Side-chain swaps in a nanobody designed against a bacterial DUF4160 domain-containing protein

The starting design is a 119-residue nanobody that sits against a bacterial DUF4160 domain-containing protein, mainly through its CDR2 and CDR3 loops. Every structure and binding outcome described here is computed rather than measured.

Target sequence: MPKLYEYFGLIVLFYSNEHEPIHVHGKYQGAESKAEIIIDNGEIADIHYFSLRGKRPMDSKKLKDFKIIVEYFAEEIVQSWIDYFVLHKPVATTKNTQKIRQV

Starting design: EVQLVESGGGLVQPGGSLRLSCAASGFNFSSYAMSWVRQAPGKGLEWVATILGFSGVSDYVDSVKGRFTISRDNAKKSLYLQMNSLRAEDTAVYYCAKINQPRGEIDSRGQGTLVTVSS

The two are predicted to dock like this:
């Protein structure tokens, strides 16, 4: 399972199933959430977030962090999905050590 | 062509409120994080707040938390800043900024709207 991002203990990764809509999982201390990236006419149209049956949901702070990472890197996540599942290329992990806010 | 037009600035007494607006055009507004940044007289640019396009998740510089609220209306392609409990140190030109993801750099900004907080 390729790990894409680490952000203050939050791990963002792909699971192995290439037949699903483009999606990514966030894991933090046993809690888990899923994000699905909706593509329309070659562009990202929306991002939907889900808790998972049988998994502890993220608290509001970590869910906020997950949404920030996914939305901030959404275009890179889509390209990484294609690289890994369609083109069979390796993907690298990005570790963020600073809070994502910029001027 | 990207255009960002700020409005709603003015003169207000300490403790007062203002609501800034920004009209956006020329890009897919809903897909971009948007920020308010400000520049006080003789100072550098300071980040104030950011709001994400899809989730609406927001964050603020510590000095404005609890007083300022960033919001957006994607259907109207508009960004807002509700400023309450204004202080003299909030005096600045306020700019609406389109954020270049993923690095969070300002891609475009408007001409700004002046907010003066004075007795």
């Amino acid at each position: 399972m390729p790990k894409l991002y680490e952000y203050f203990g939050l791990i963002v990764l792909f699971y192995s199933n290439e037949h699903e809509p483009i999606h990514v999982h966030g894991k933090y201390q046993g809690a888990e959430s899923k994000a699905e990236i909706i593509i329309d006419n070659g562009e990202i149209a929306d991002i939907h977030y889900f808790s998972l049956r049988g998994k502890r949901p993220m608290d509001s702070k970590k869910l906020k962090d997950f949404k920030i990472i996914v939305e901030y890197f959404a275009e890179e996540i889509v390209q990484s999905w294609i690289d890994y599942f369609v083109l069979h290329k390796p993907v690298a992990t990005t570790k963020n050590t600073q809070k994502i806010r910029q001027v | 062509e990207v255009q960002l037009v700020e409005s709603g600035g003015g003169l207000v007494q300490p403790g007062g409120s203002l609501r800034l607006s920004c009209a956006a055009s020329g890009f897919n507004f809903s897909s971009y994080a948007m920020s308010w940044v400000r520049q006080a007289p003789g100072k550098g640019l300071e980040w104030v707040a950011t709001i994400l396009g899809f989730s609406g998740v927001s964050d603020y510089v510590d000095s404005v938390k609890g007083r300022f609220t960033i919001s957006r209306d994607n259907a109207k392609k508009s960004l807002y800043l509700q400023m309450n409990s204004l202080r003299a140190e909030d005096t600045a030109v306020y700019y609406c900024a389109k954020i270049n993801q993923p690095r969070g750099e300002i891609d475009s900004r408007g001409q700004g709207t002046l907010v003066t907080v004075s007795s």

Numbering runs sequentially along each chain, without an antibody scheme. In CDR2, the binder's L52, S55 and V57 lie along a target helix bearing K64, K67, I68 and E71, while its F54 covers the target strand from I44 to I47. Target E71 forms hydrogen bonds with the binder backbone from G53 to S55 and with the S55 side chain. In CDR3, binder Q101 and P102 meet target Y72, and the framework's W47 rests on Q102 and V103 in the target's tail. Each trial alters the best design so far, called the template.

Trial 1 makes the CDR1 swap N28->R, which is predicted to rank above the template. The asparagine only grazes target E43, whereas the arginine forms a salt bridge with it. A long, positively charged side chain plausibly suits this acidic edge of the target. Elsewhere, binder G104 gains a backbone hydrogen bond with target V103, and binder G53 loses its bond to target E71. R28 is carried forward.

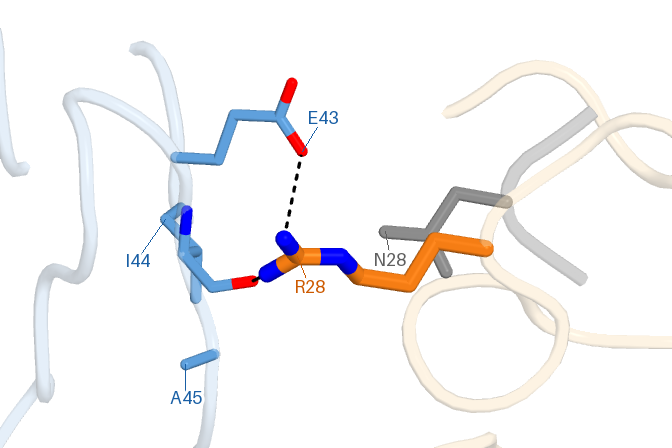
The N28->R swap beside target E43, I44 and A45, with the old side chain in gray, the new one in orange and target residues in blue. Only one of the repeated predictions is pictured each time, with dashes for its possible hydrogen bonds; a bond that most other predictions lack is treated as absent in the text.

Trial 2 combines F54->R in CDR2 with I99->G in CDR3, and the predicted change in binding is a large decrease. In the template, binder F54 lies across the target strand and E71, while binder I99 just brushes target Y72 and V103. The variant cannot be placed reliably on the target. Putting a charge on a well-packed nonpolar site is a plausible cause, but the effects of the swaps cannot be separated. Neither is kept.

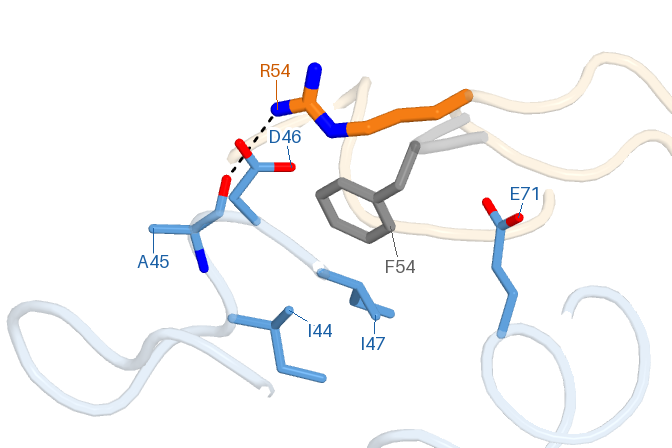
The F54->R swap with target I44, A45, D46, I47 and E71.

Trial 3 tests I99->Y, and in the modelled complex this variant binds less favorably than the template. Where the isoleucine made only glancing contact, the tyrosine leans on target Q102 and hydrogen-bonds to its backbone. Binder P102 also gains contact with target E76, but the backbone bond between binder G104 and target V103 disappears. The ring may shift CDR3 at a cost that its new contacts do not repay. I99 stays.

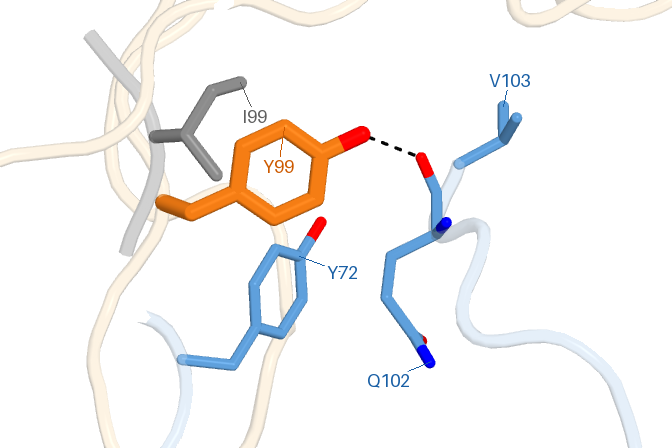
The I99->Y swap with target Y72, Q102 and V103.

Trial 4 introduces G104->Q in CDR3, and the prediction places it above the template. The glycine's backbone hydrogen bond with target V103 gives way to packing of the glutamine against target Y72 and I100. The new side chain appears to fill space between the target's helix and tail that glycine leaves empty. Q104 joins the template.

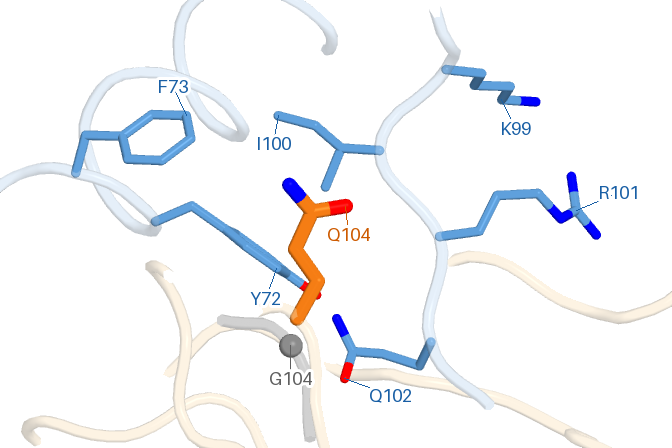
The G104->Q swap with target Y72, F73 and K99 through Q102.

Trial 5 makes G53->N in CDR2, with essentially no predicted change in binding. The glycine is only in marginal contact with target E71, and the asparagine restores a backbone hydrogen bond to it. Binder L52 and D59 pick up target K67 and K64, respectively, while binder V57 loses target I68. These shifts may simply offset each other, and the template keeps G53.

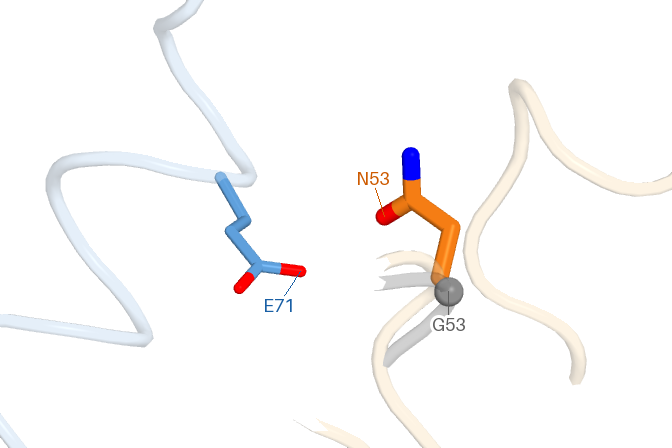
The G53->N swap with target E71.

Trial 6 tests P102->F in CDR3, and the variant is modelled to bind less favorably than the template. The proline lightly touches target Y72, F73 and E76, while the phenylalanine settles against E76. An acidic side chain is a poor partner for a nonpolar ring, and the loop may also miss the rigidity of proline. The swap is dropped.

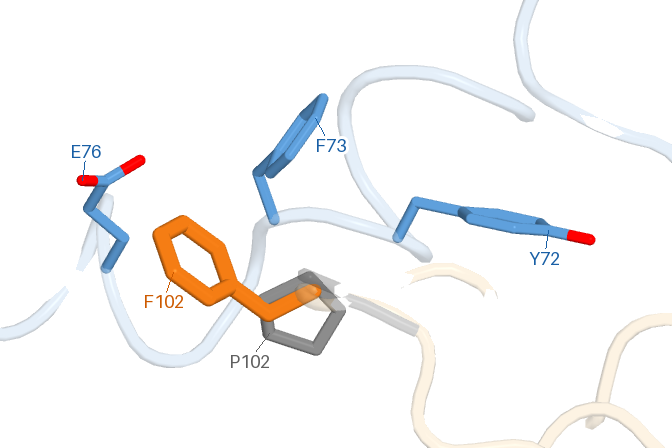
The P102->F swap with target Y72, F73 and E76.

Trial 7 introduces L52->F in CDR2, which is predicted to rank far below the template. The leucine fits against target I68, E71 and Y72, and the phenylalanine retains only I68 and E71. Binder V57 loses target K67, and binder Q104 loses target I100. New hydrogen bonds, from binder S31 to the target I44 backbone and from binder Q104 to target Y72, do not compensate. The ring is probably the wrong size or shape for this site on the helix, and L52 stays.

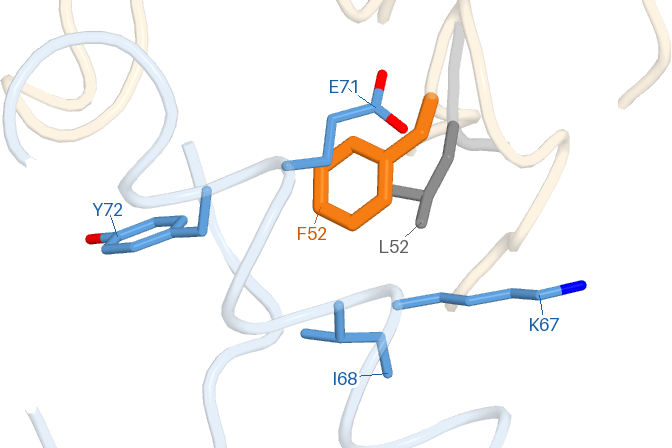
The L52->F swap with target K67, I68, E71 and Y72.

Trial 8 makes P102->W, and the computed effect on binding is a large decrease. Like phenylalanine, tryptophan replaces the proline's light contacts with packing against target E76. The contacts alone do not explain the larger penalty, although it would fit a loop position with little tolerance for bulk. The template retains P102.

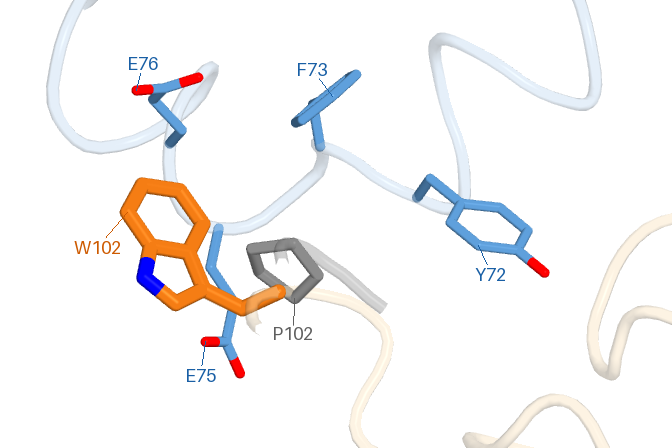
The P102->W swap with target Y72, F73, E75 and E76.

Trial 9 pairs V57->I in CDR2 with Q101->M in CDR3, and the modelled variant binds more favorably than the template. Isoleucine meets the same target residues as valine, K64, K67 and I68, with a slightly larger nonpolar surface. Methionine gives up the glutamine's hydrogen bond to the target E71 backbone and packs against both E71 and Y72. In CDR1, binder R28 gains a salt bridge to target D40, binder S31 bonds to the target I44 backbone, and binder A33 reaches target Y72. Binder S55 loses contact with target K67. Closer nonpolar packing along the helix is a reasonable explanation, though neither swap can be credited alone. Both are carried forward.

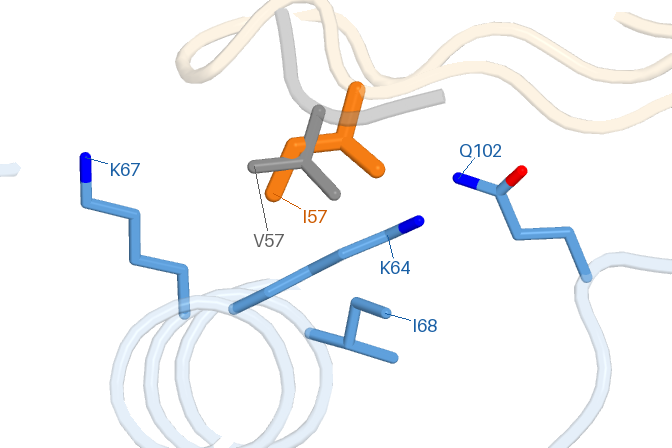
The V57->I swap with target K64, K67, I68 and Q102.

Trial 10 tests L52->Y, and the calculation places it far below the template. Tyrosine touches target I68, E71 and Y72 just as leucine does, but binder A33 comes away from target Y72 and binder P102 from target E76. Taken with the phenylalanine result, this suggests that an aromatic ring here keeps other parts of the binder from seating properly. The swap is discarded.

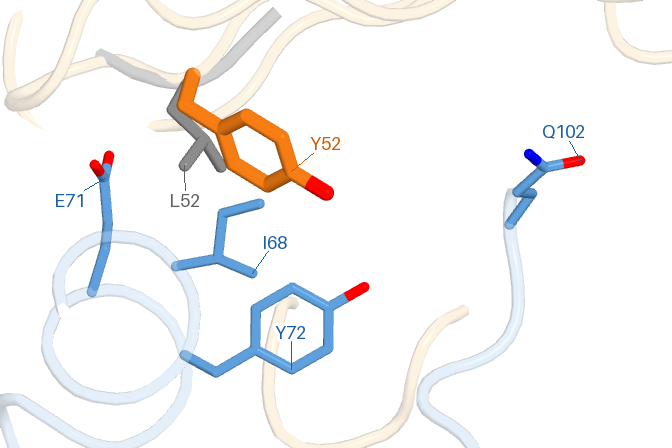
The L52->Y swap with target I68, E71, Y72 and Q102.

Trial 11 makes I57->G, and predicted binding falls sharply. The isoleucine covers target K64, K67 and I68, whereas glycine holds no lasting contact. Binder L52 and S55 take up target K67, and binder D59 forms a salt bridge with target K64, but the binder's R28, A33 and P102 lose target D40, Y72 and E76, respectively. The likely costs are lost nonpolar packing and a more flexible CDR2. I57 stays.

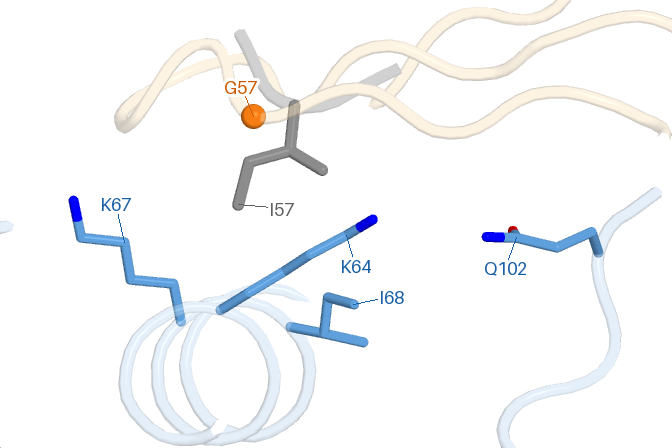
The I57->G swap with target K64, K67, I68 and Q102.

Trial 12 introduces F54->L, and in the modelled complex the variant binds about as favorably as the template. Leucine keeps the packing against target D46, I47 and E71 and the backbone hydrogen bond to E71, but gives up target I44 and A45. Binder R28 gains contact with target A45 and loses its salt bridge to target E43. A smaller hydrophobic side chain thus seems sufficient here. With no gain, the template keeps F54.

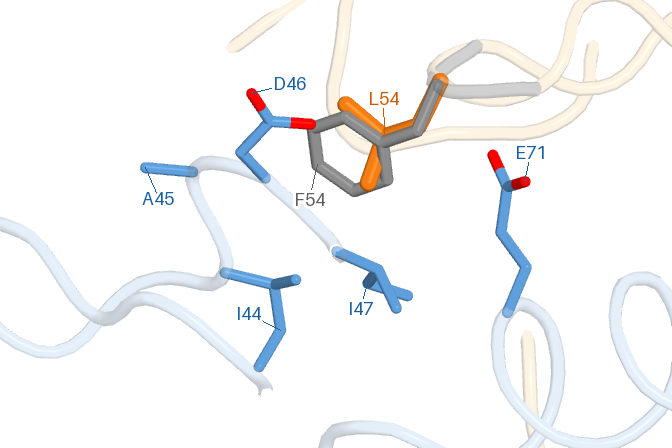
The F54->L swap with target I44, A45, D46, I47 and E71.

Trial 13 tests A33->Y in CDR1, which is predicted to rank far below the template. The alanine touches target Y72, and the tyrosine adds contact with target E71 and a hydrogen bond to the target I68 backbone. Binder D59 gains a salt bridge with target R101, and binder Q104 a hydrogen bond with target Y72. However, the binder's L52, M101 and P102 lose their packing against target Y72, E71 and E76, respectively. The large ring appears to crowd out neighbors that already fit well, and A33 is retained.

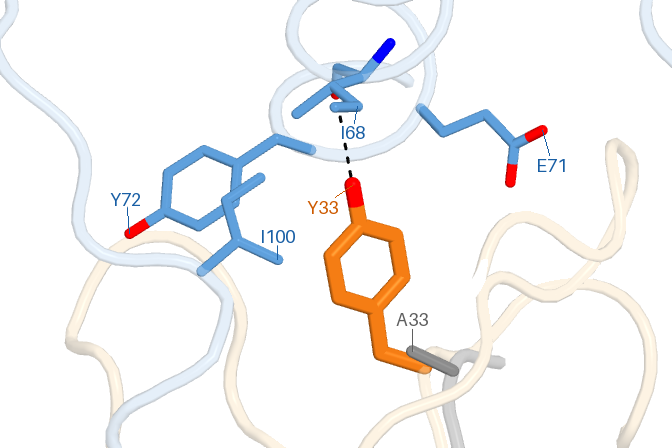
The A33->Y swap with target I68, E71, Y72 and I100.

Trial 14 makes R28->K, and computed binding is about unchanged. The arginine forms salt bridges with target D40 and E43, while the lysine merely skims target E43, I44 and A45. Those particular bridges therefore seem dispensable, and the earlier gain over asparagine may reflect a general attraction between a positive charge and this acidic patch. R28 stays.

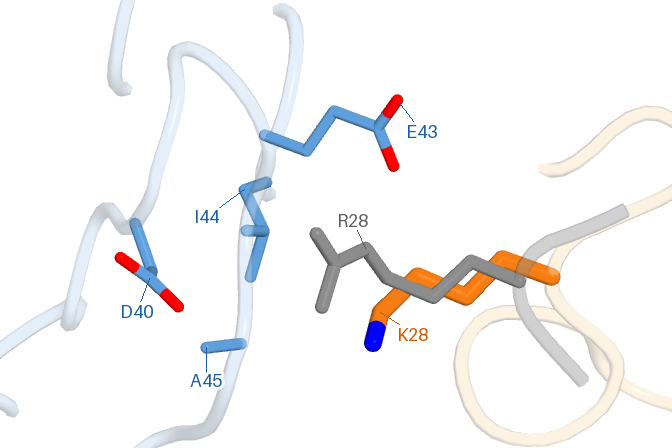
The R28->K swap with target D40, E43, I44 and A45.

Trial 15 introduces F54->P, and the variant is modelled to bind far less favorably than the template. The phenylalanine covers the target strand and bonds through its backbone to target E71, but the proline variant yields no dependable arrangement to compare. Proline lacks a backbone amide hydrogen and restricts loop shape, so it probably disrupts the turn around target E71. The swap is not kept.

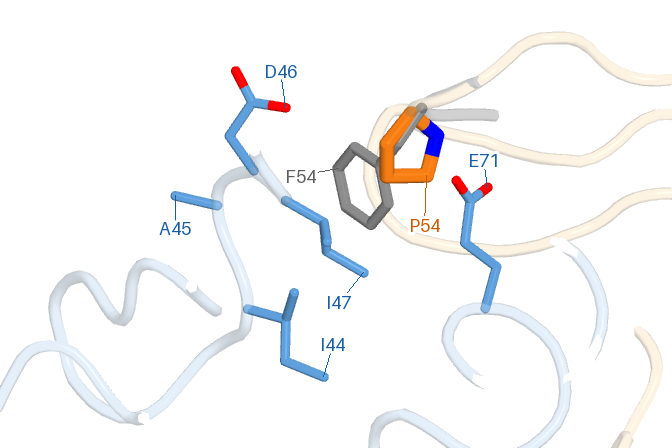
The F54->P swap with target I44, A45, D46, I47 and E71.

Trial 16 tests I57->P, and the prediction puts it far below the template. The isoleucine lies against target K64, K67 and I68, whereas with proline the binder's placement is too uncertain to assign contacts. As with glycine, lost packing and an altered CDR2 backbone are plausible causes. The template keeps I57.

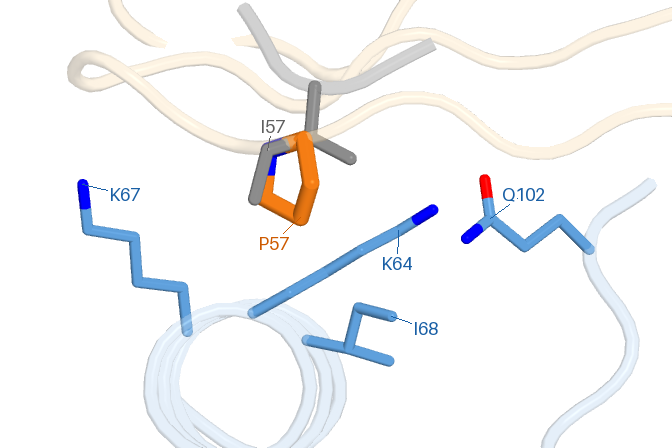
The I57->P swap with target K64, K67, I68 and Q102.

The best design overall is the one from trial 9, carrying N28->R, V57->I, Q101->M and G104->Q. It is predicted to bind far better than the starting design, and its interface is modelled with confidence.

Final design: EVQLVESGGGLVQPGGSLRLSCAASGFRFSSYAMSWVRQAPGKGLEWVATILGFSGISDYVDSVKGRFTISRDNAKKSLYLQMNSLRAEDTAVYYCAKINMPRQEIDSRGQGTLVTVSS

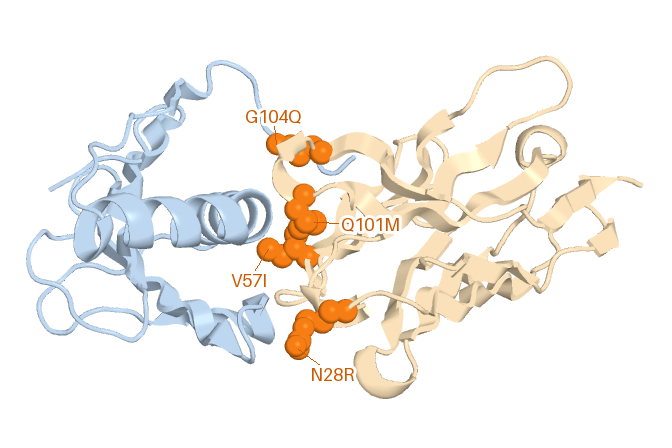
The whole final complex, with the target in pale blue, the binder in pale orange and the side chains that differ from the start as orange spheres.

Against this target, the predictions favor close packing along the helix from K64 to Y72 by medium-sized, nonaromatic side chains. On the binder, that means leucine at 52, a branched nonpolar residue at 57 (best as isoleucine together with methionine at 101), and glutamine at 104 reaching target Y72. They also favor a CDR2 turn whose backbone and S55 side chain hydrogen-bond to target E71, with phenylalanine or leucine at binder position 54 covering the adjacent strand. Arginine or lysine at binder position 28 suits the acidic patch at target D40 and E43. They disfavor aromatic rings at binder positions 33, 52, 99 and 102, even where these add hydrogen bonds, as well as proline at 54 or 57 and glycine at 57.